The target is a polyketide cyclase from Rhodospirillales, or possibly one domain of it.

Target sequence: MNFDHLLGQFTAAVEAGEGTVLADLFTVDGIYHDGFYGSFQGHAAIADMLETHFWGKAKDFKWHMHEPIMTGSIGYARYLFSYTSTLPEAGGRRVMFDGISRFQFEGPKIKDYFEIFDAAMALAQTGFSAERIAKFADRKAQRLRATAAAASHLTLP

Starting minibinder sequence: SVEELLKFLSKDDKEIINEFVKERRKEGKSKDEIVKGLEEKGFDIQFSKEELKLLVDYYIEKN

Modelled complex:
């Protein structure tokens, strides 16, 4: 496994809007957890995610990965991501944010992709109102609190 | 339920969706076309396609 090469393939597919190319990097049951749109499982869902959610509302994507580190079947990289939003509220603005990507591999393929970034930073640049951003955050919190991992945090002695 | 989804809309977003649904219905647009229009406004960032369908139904019935 050459992690740097995979990262190049991954970001190039997103920048080109090539949904099938992106999906082919995943196992047949692989999951892409997008920080905005949620989780997409399987090649058809992953390809559709890229082609409808990303490329439907933005252009001129740039995704640069740096500081890649991989141990065993798990890899991490920092990133800088930017695009020109075509949403009316954005007024043609260039949206930019940084984050961290986590890749869990099964052989040479991605089994699970996850990312963390400051959504408020991105949405503010997109022109969302403060209340709309807060409602987005409320919903993300609701989803987190509903996970199995959250159970022990919500049940205190 | 649509009541749960409404909790996650700002006051301004409720007004935007209501007016958009009203205008598109007046133009004879289908529910699917209205949902697609809401996705193009970026509401797919907050809601799935199925959730947007519930919101559209709610605002059609309200008007």

All structures and effects on binding described here come from computation, not from measurement.

The first trial puts arginine in place of Lys11, in the binder's second helix, and the variant ranks about level with the starting design. Either residue makes a backbone hydrogen bond to the target's Glu131, so the choice between these basic side chains probably matters little. The starting design remains the reference, the best design so far and the one on which the next substitution is made.

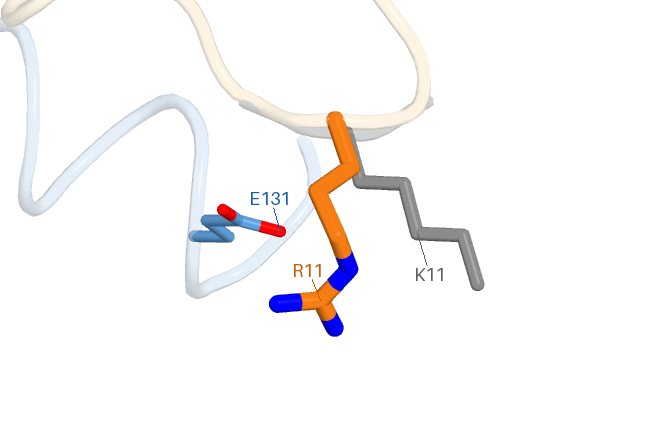
Arginine in place of Lys11 near the target's Glu131, with the old side chain in gray, the new one in orange and the target in blue. Each close-up shows one of several predicted models, with close polar atoms joined by dashes; some don't hold up in repeat predictions, and the text doesn't count them.

With tryptophan in place of Phe43, in the loop after the binder's third helix, predicted affinity increases. Both rings rest against the target's Arg132, but the larger, more electron-rich indole is plausibly the better partner for an arginine. The binder's Gly42 also gains a backbone hydrogen bond to Arg132. The improvement comes despite losses elsewhere in the binder: Lys11 gives up its hydrogen bond to the target's Glu131, Asp13 its salt bridge with Arg132, and Phe47 its contact with the target's Arg139. The Trp43 design becomes the reference.

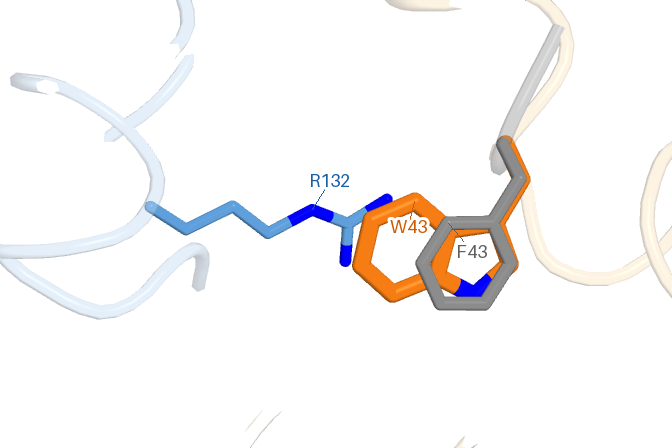
Tryptophan in place of Phe43, beside the target's Arg132.

Histidine in place of Lys41, at the end of the binder's third helix, gives a better predicted binder. The lysine only grazes the target's Leu87, Pro88, Glu89 and Arg132. The histidine lies against Pro88, hydrogen-bonds to Glu89 and makes a backbone hydrogen bond to Arg132, while the one from the binder's Gly42 disappears. A compact ring with polar nitrogens seems to suit this patch, where a nonpolar proline adjoins a carboxylate. His41 is carried forward with Trp43.

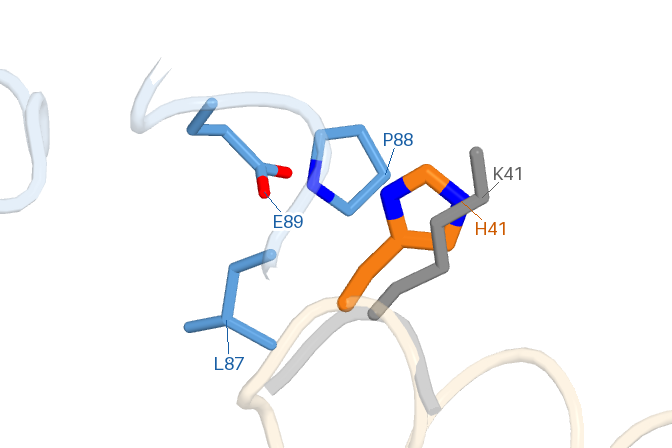
Histidine in place of Lys41, with the target's Leu87, Pro88 and Glu89.

The next trial restores phenylalanine in place of Trp43, and the design ranks far lower than the reference. The smaller ring hardly reaches the target's Arg132, and the binder's His41 loses both its contact with the target's Pro88 and its hydrogen bond to Glu89. The binder's Asp13 again lies against Arg132 and forms a salt bridge with it, evidently without making up the difference. Tryptophan may therefore help to position its neighbours as well as making a contact of its own. It stays.

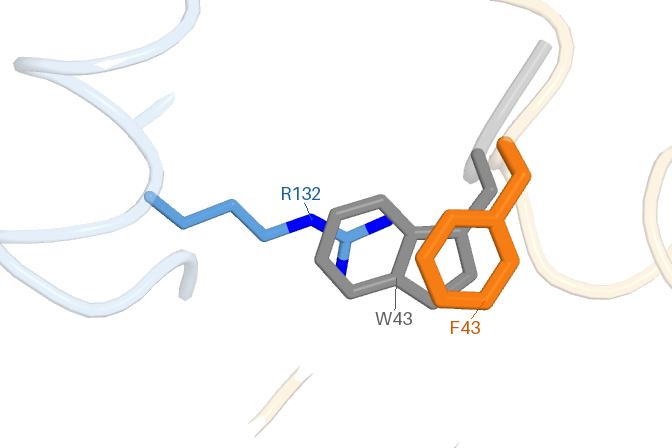
Phenylalanine in place of Trp43, beside the target's Arg132.

When the binder's first helix carries leucine in place of Phe8, predicted affinity decreases sharply. The phenyl ring spans Asp138, Arg139 and Gln142 on a target helix, whereas leucine reaches only Arg139. Farther off, the binder's His41 loses its hydrogen bond to the target's Glu89, although Gly42 regains its backbone bond to Arg132. Leucine is also hydrophobic, so the likely requirement is the breadth of a flat ring. Phe8 is retained.

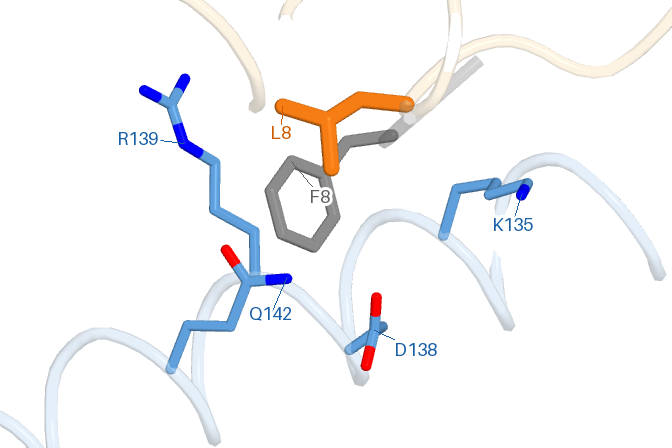
Leucine in place of Phe8, with the target's Lys135, Asp138, Arg139 and Gln142.

A variant with valine in place of Glu51, in the binder's fourth helix, is predicted to bind much more weakly. The glutamate forms a salt bridge with the target's Arg139, which a short hydrocarbon side chain cannot do. The variant cannot be placed reliably on the target, so its contacts are unknown. Loss of the charge pair is a reasonable explanation, perhaps compounded by valine's low preference for helices. The reference keeps Glu51.

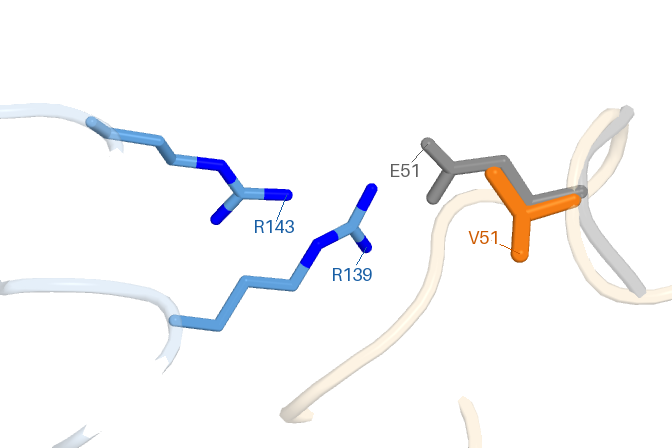
Valine in place of Glu51, laid onto the reference's pose, with the target's Arg139 and Arg143.

Glutamate in place of Asp32, in the binder's third helix, leaves predicted affinity essentially unchanged. Neither residue keeps up a contact with the target, and the substitution preserves the negative charge while adding only a methylene group. It is not adopted.

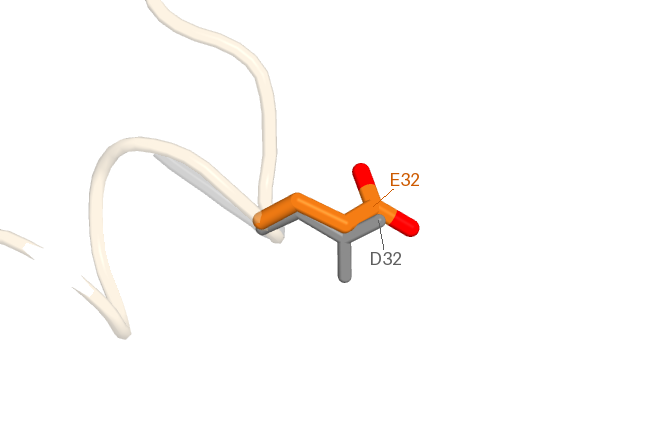
Glutamate in place of Asp32, with no target residue near enough to be drawn.

With glutamate in place of Leu54, in the binder's fourth helix, the design ranks higher. Neither side chain has a lasting contact with the target, so the contacts do not explain the gain. An added negative charge might complement the arginine-rich face of the target from a distance, or might affect the binder's own helix, but both ideas are conjecture. Glu54 joins His41 and Trp43 in the reference.

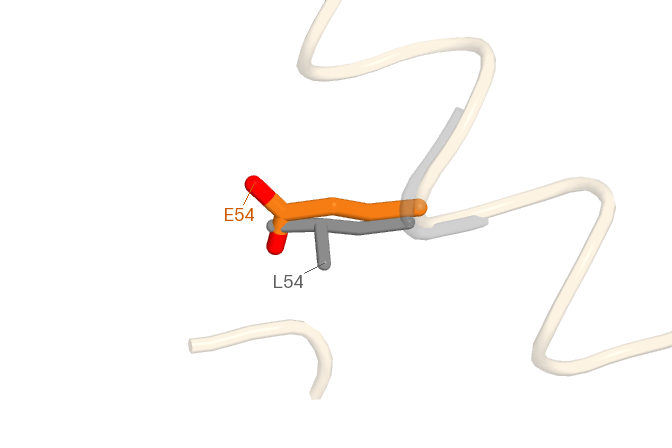
Glutamate in place of Leu54, with no target residue within drawing range.

Phenylalanine in place of Trp43, now tried alongside Glu54, makes a much poorer predicted binder. This time the phenyl ring does rest against the target's Arg132. The binder's Asp13 recovers its salt bridge to that arginine, and its Asp12 no longer sits close to the like charge of the target's Glu131, both apparently favorable changes. Yet the binder's His41 again loses its hydrogen bond to the target's Glu89. Taken together, the trials at position 43 suggest that the indole is the better partner for Arg132 and also supports His41 when that residue is present. Trp43 is kept.

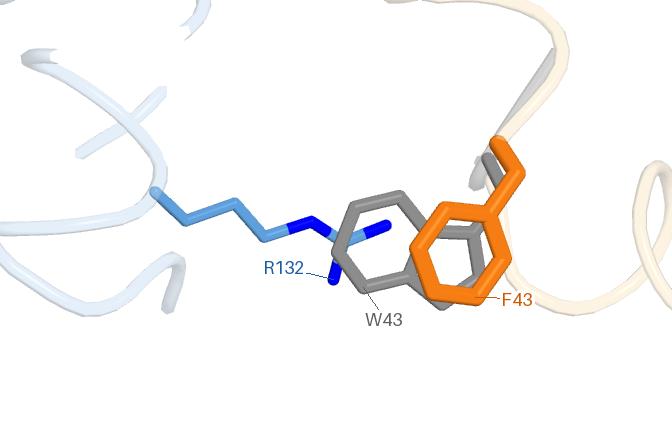
Phenylalanine in place of Trp43 in the Glu54 design, beside the target's Arg132.

Methionine in place of Glu40, in the binder's third helix, ranks about the same as the reference. The glutamate skims the target's Lys57, Leu87 and Pro88, while the methionine settles against Lys57. The closer contact may be offset by the loss of a negative charge near that lysine. Glu40 remains.

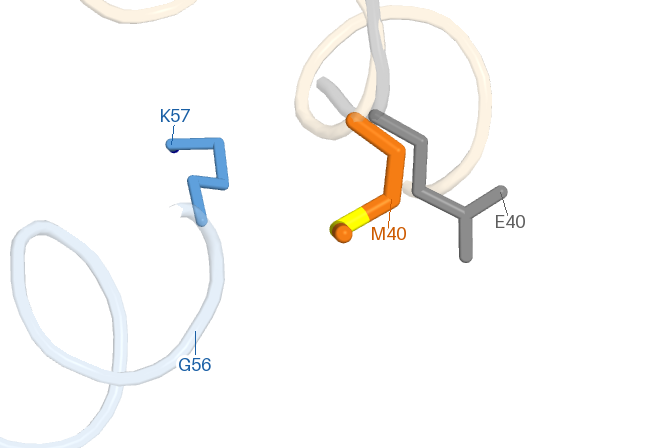
Methionine in place of Glu40, with the target's Gly56 and Lys57.

The following trial puts glutamate in place of Asp13, in the binder's second helix, and predicted affinity decreases steeply. In the reference, the aspartate has only marginal contact with the target's Ser129 and Arg132, and the variant yields no dependable model of the complex. Such light contacts do not account for so large a loss, though a longer side chain may be hard to accommodate here. The substitution is dropped.

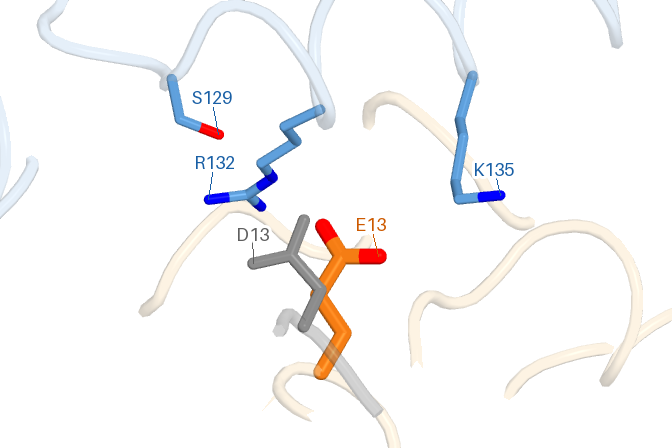
Glutamate in place of Asp13, with the target's Ser129, Arg132 and Lys135.

With threonine in place of His41, the binder is predicted to bind far more weakly. The histidine lies against the target's Pro88 and Glu89, hydrogen-bonds to Glu89 and makes a backbone hydrogen bond to Arg132. Threonine merely brushes Leu87, Glu89 and Arg132. Its hydroxyl can form hydrogen bonds, but the side chain is probably too short to do so here, and it offers the proline no ring face. His41 stays in the reference.

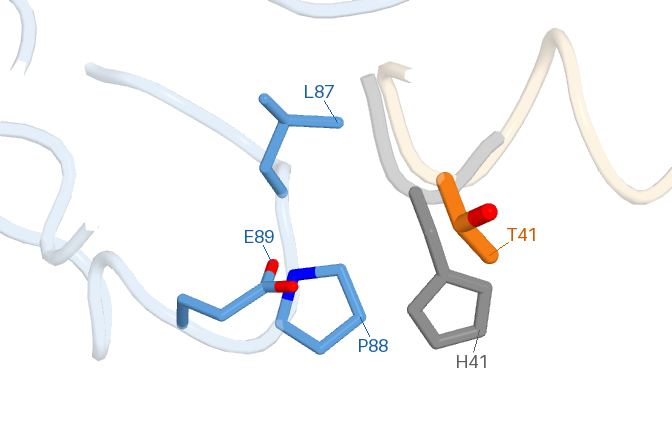
Threonine in place of His41, with the target's Leu87, Pro88 and Glu89.

Leucine in place of Ile16, in the binder's second helix, makes no appreciable difference to the ranking. Neither isomer engages the target consistently. The binder's Ser10 loses its contact with the target's Glu131, at no evident cost. The reference is unchanged.

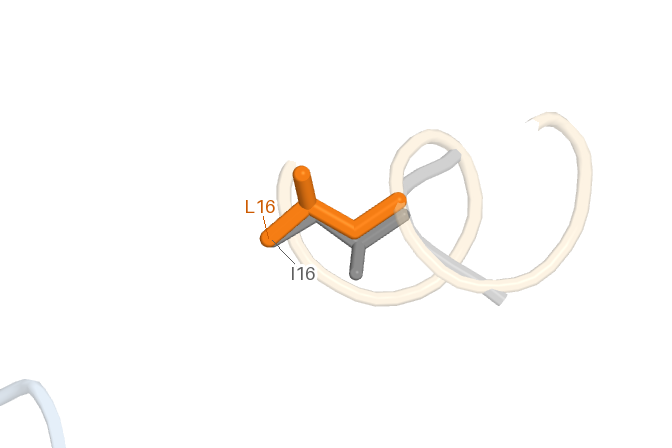
Leucine in place of Ile16, with no target residue close enough to appear.

Glutamate in place of Asp32 is tried again, now with Glu54 present, and predicted affinity holds about steady. As before, neither acid has a persistent partner on the target. The binder's Asp12 is no longer close to the target's Glu131, but relieving this like-charge pairing brings no clear benefit. Asp32 is retained.

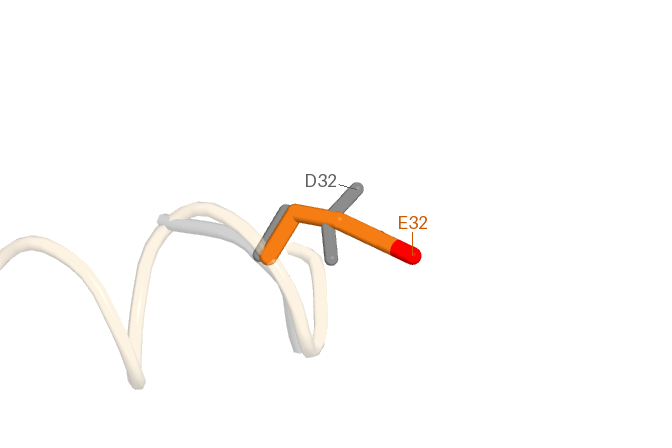
Glutamate in place of Asp32 in the Glu54 design, with no target residue near enough to be shown.

Tyrosine in place of His41 ranks far lower. The variant's position on the target is too uncertain for its contacts to be read. Tyrosine has both a ring and a hydrogen-bonding group, but it may be too long to lie on the target's Pro88 while bonding to Glu89. Since lysine and threonine also fall short of histidine, the site appears to select for a particular size and geometry more than for polarity or aromaticity alone. His41 is kept.

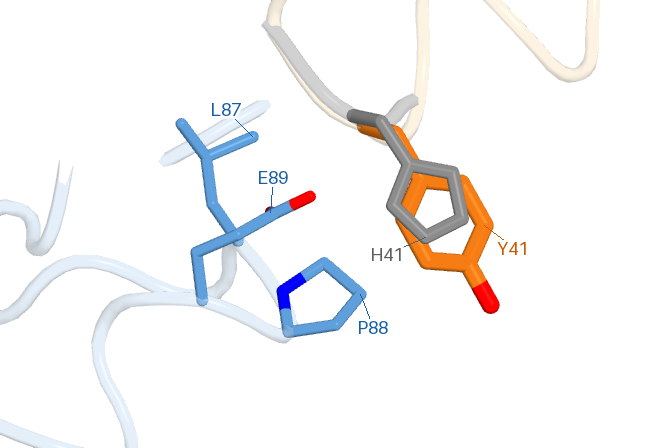
Tyrosine in place of His41, laid onto the reference's pose, with the target's Leu87, Pro88 and Glu89.

Glutamate in place of Ser10, in the loop between the binder's first two helices, gives a far poorer predicted binder. The serine sits against the target's Glu131, and no trustworthy bound arrangement emerges for the variant. That contact disappears harmlessly in the Leu16 trial, so its loss alone is an unlikely cause. More probably the larger, negative side chain crowds the site or is repelled by Glu131. Ser10 remains.

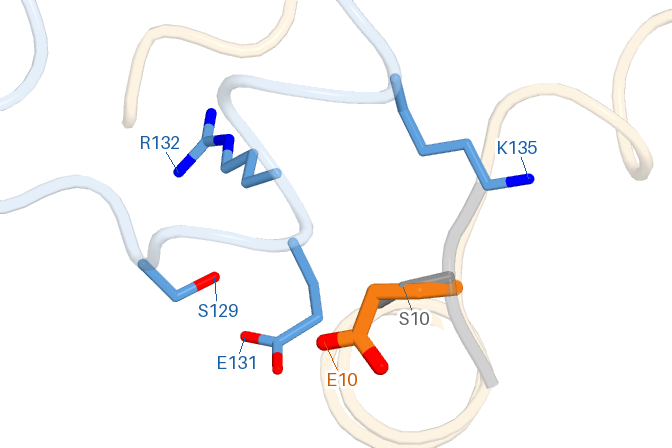
Glutamate in place of Ser10, with the target's Ser129, Glu131, Arg132 and Lys135.

The best design overall carries histidine in place of Lys41, tryptophan in place of Phe43 and glutamate in place of Leu54. It ranks far higher than the starting design, and its interface is predicted with confidence.

Final sequence: SVEELLKFLSKDDKEIINEFVKERRKEGKSKDEIVKGLEEHGWDIQFSKEELKELVDYYIEKN

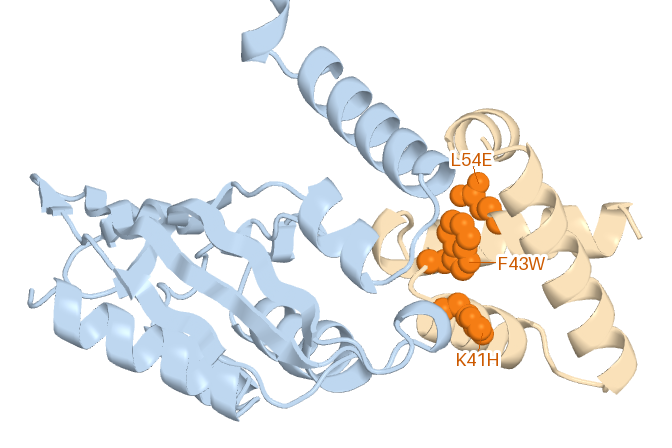
The whole final complex, with the target in pale blue, the binder in pale orange and the side chains that differ from the start as orange spheres.

Against this target, the predictions favor a binder that meets Arg132 and Arg139 with aromatic rings and a well-placed acid. That means tryptophan at binder position 43 against Arg132, phenylalanine at position 8 across Asp138, Arg139 and Gln142, and glutamate at position 51 paired with Arg139. At position 41 they favor histidine, a small polar ring matched to the target's Pro88 and Glu89. Glutamate is preferred to leucine at position 54, although no direct contact explains why.

The rest of the modelled interface rests largely on residues that no trial varies, so their requirements are inferred from contacts alone. The binder's Ile45 supplies a nonpolar side chain to the target's Phe36, Tyr37, Leu123, Phe128 and Phe136. Its Asp44 lies against the target's Tyr37 and His53, with a hydrogen bond to His53 and a salt bridge to Lys57. Its Gln46 touches the target's Phe136 and makes a backbone hydrogen bond to Arg139. From the binder's first helix, Glu4 hydrogen-bonds to the target's Gln142, and Lys7 makes a backbone hydrogen bond to the target's Lys135.

The predictions disfavor shrinking the binder's aromatic side chains at positions 8 and 43, exchanging His41 for lysine, threonine or tyrosine, giving up the acid at position 51 for valine, and introducing glutamate at position 10 or 13. The substitutions tried at positions 11, 16, 32 and 40 are tolerated but bring no predicted gain.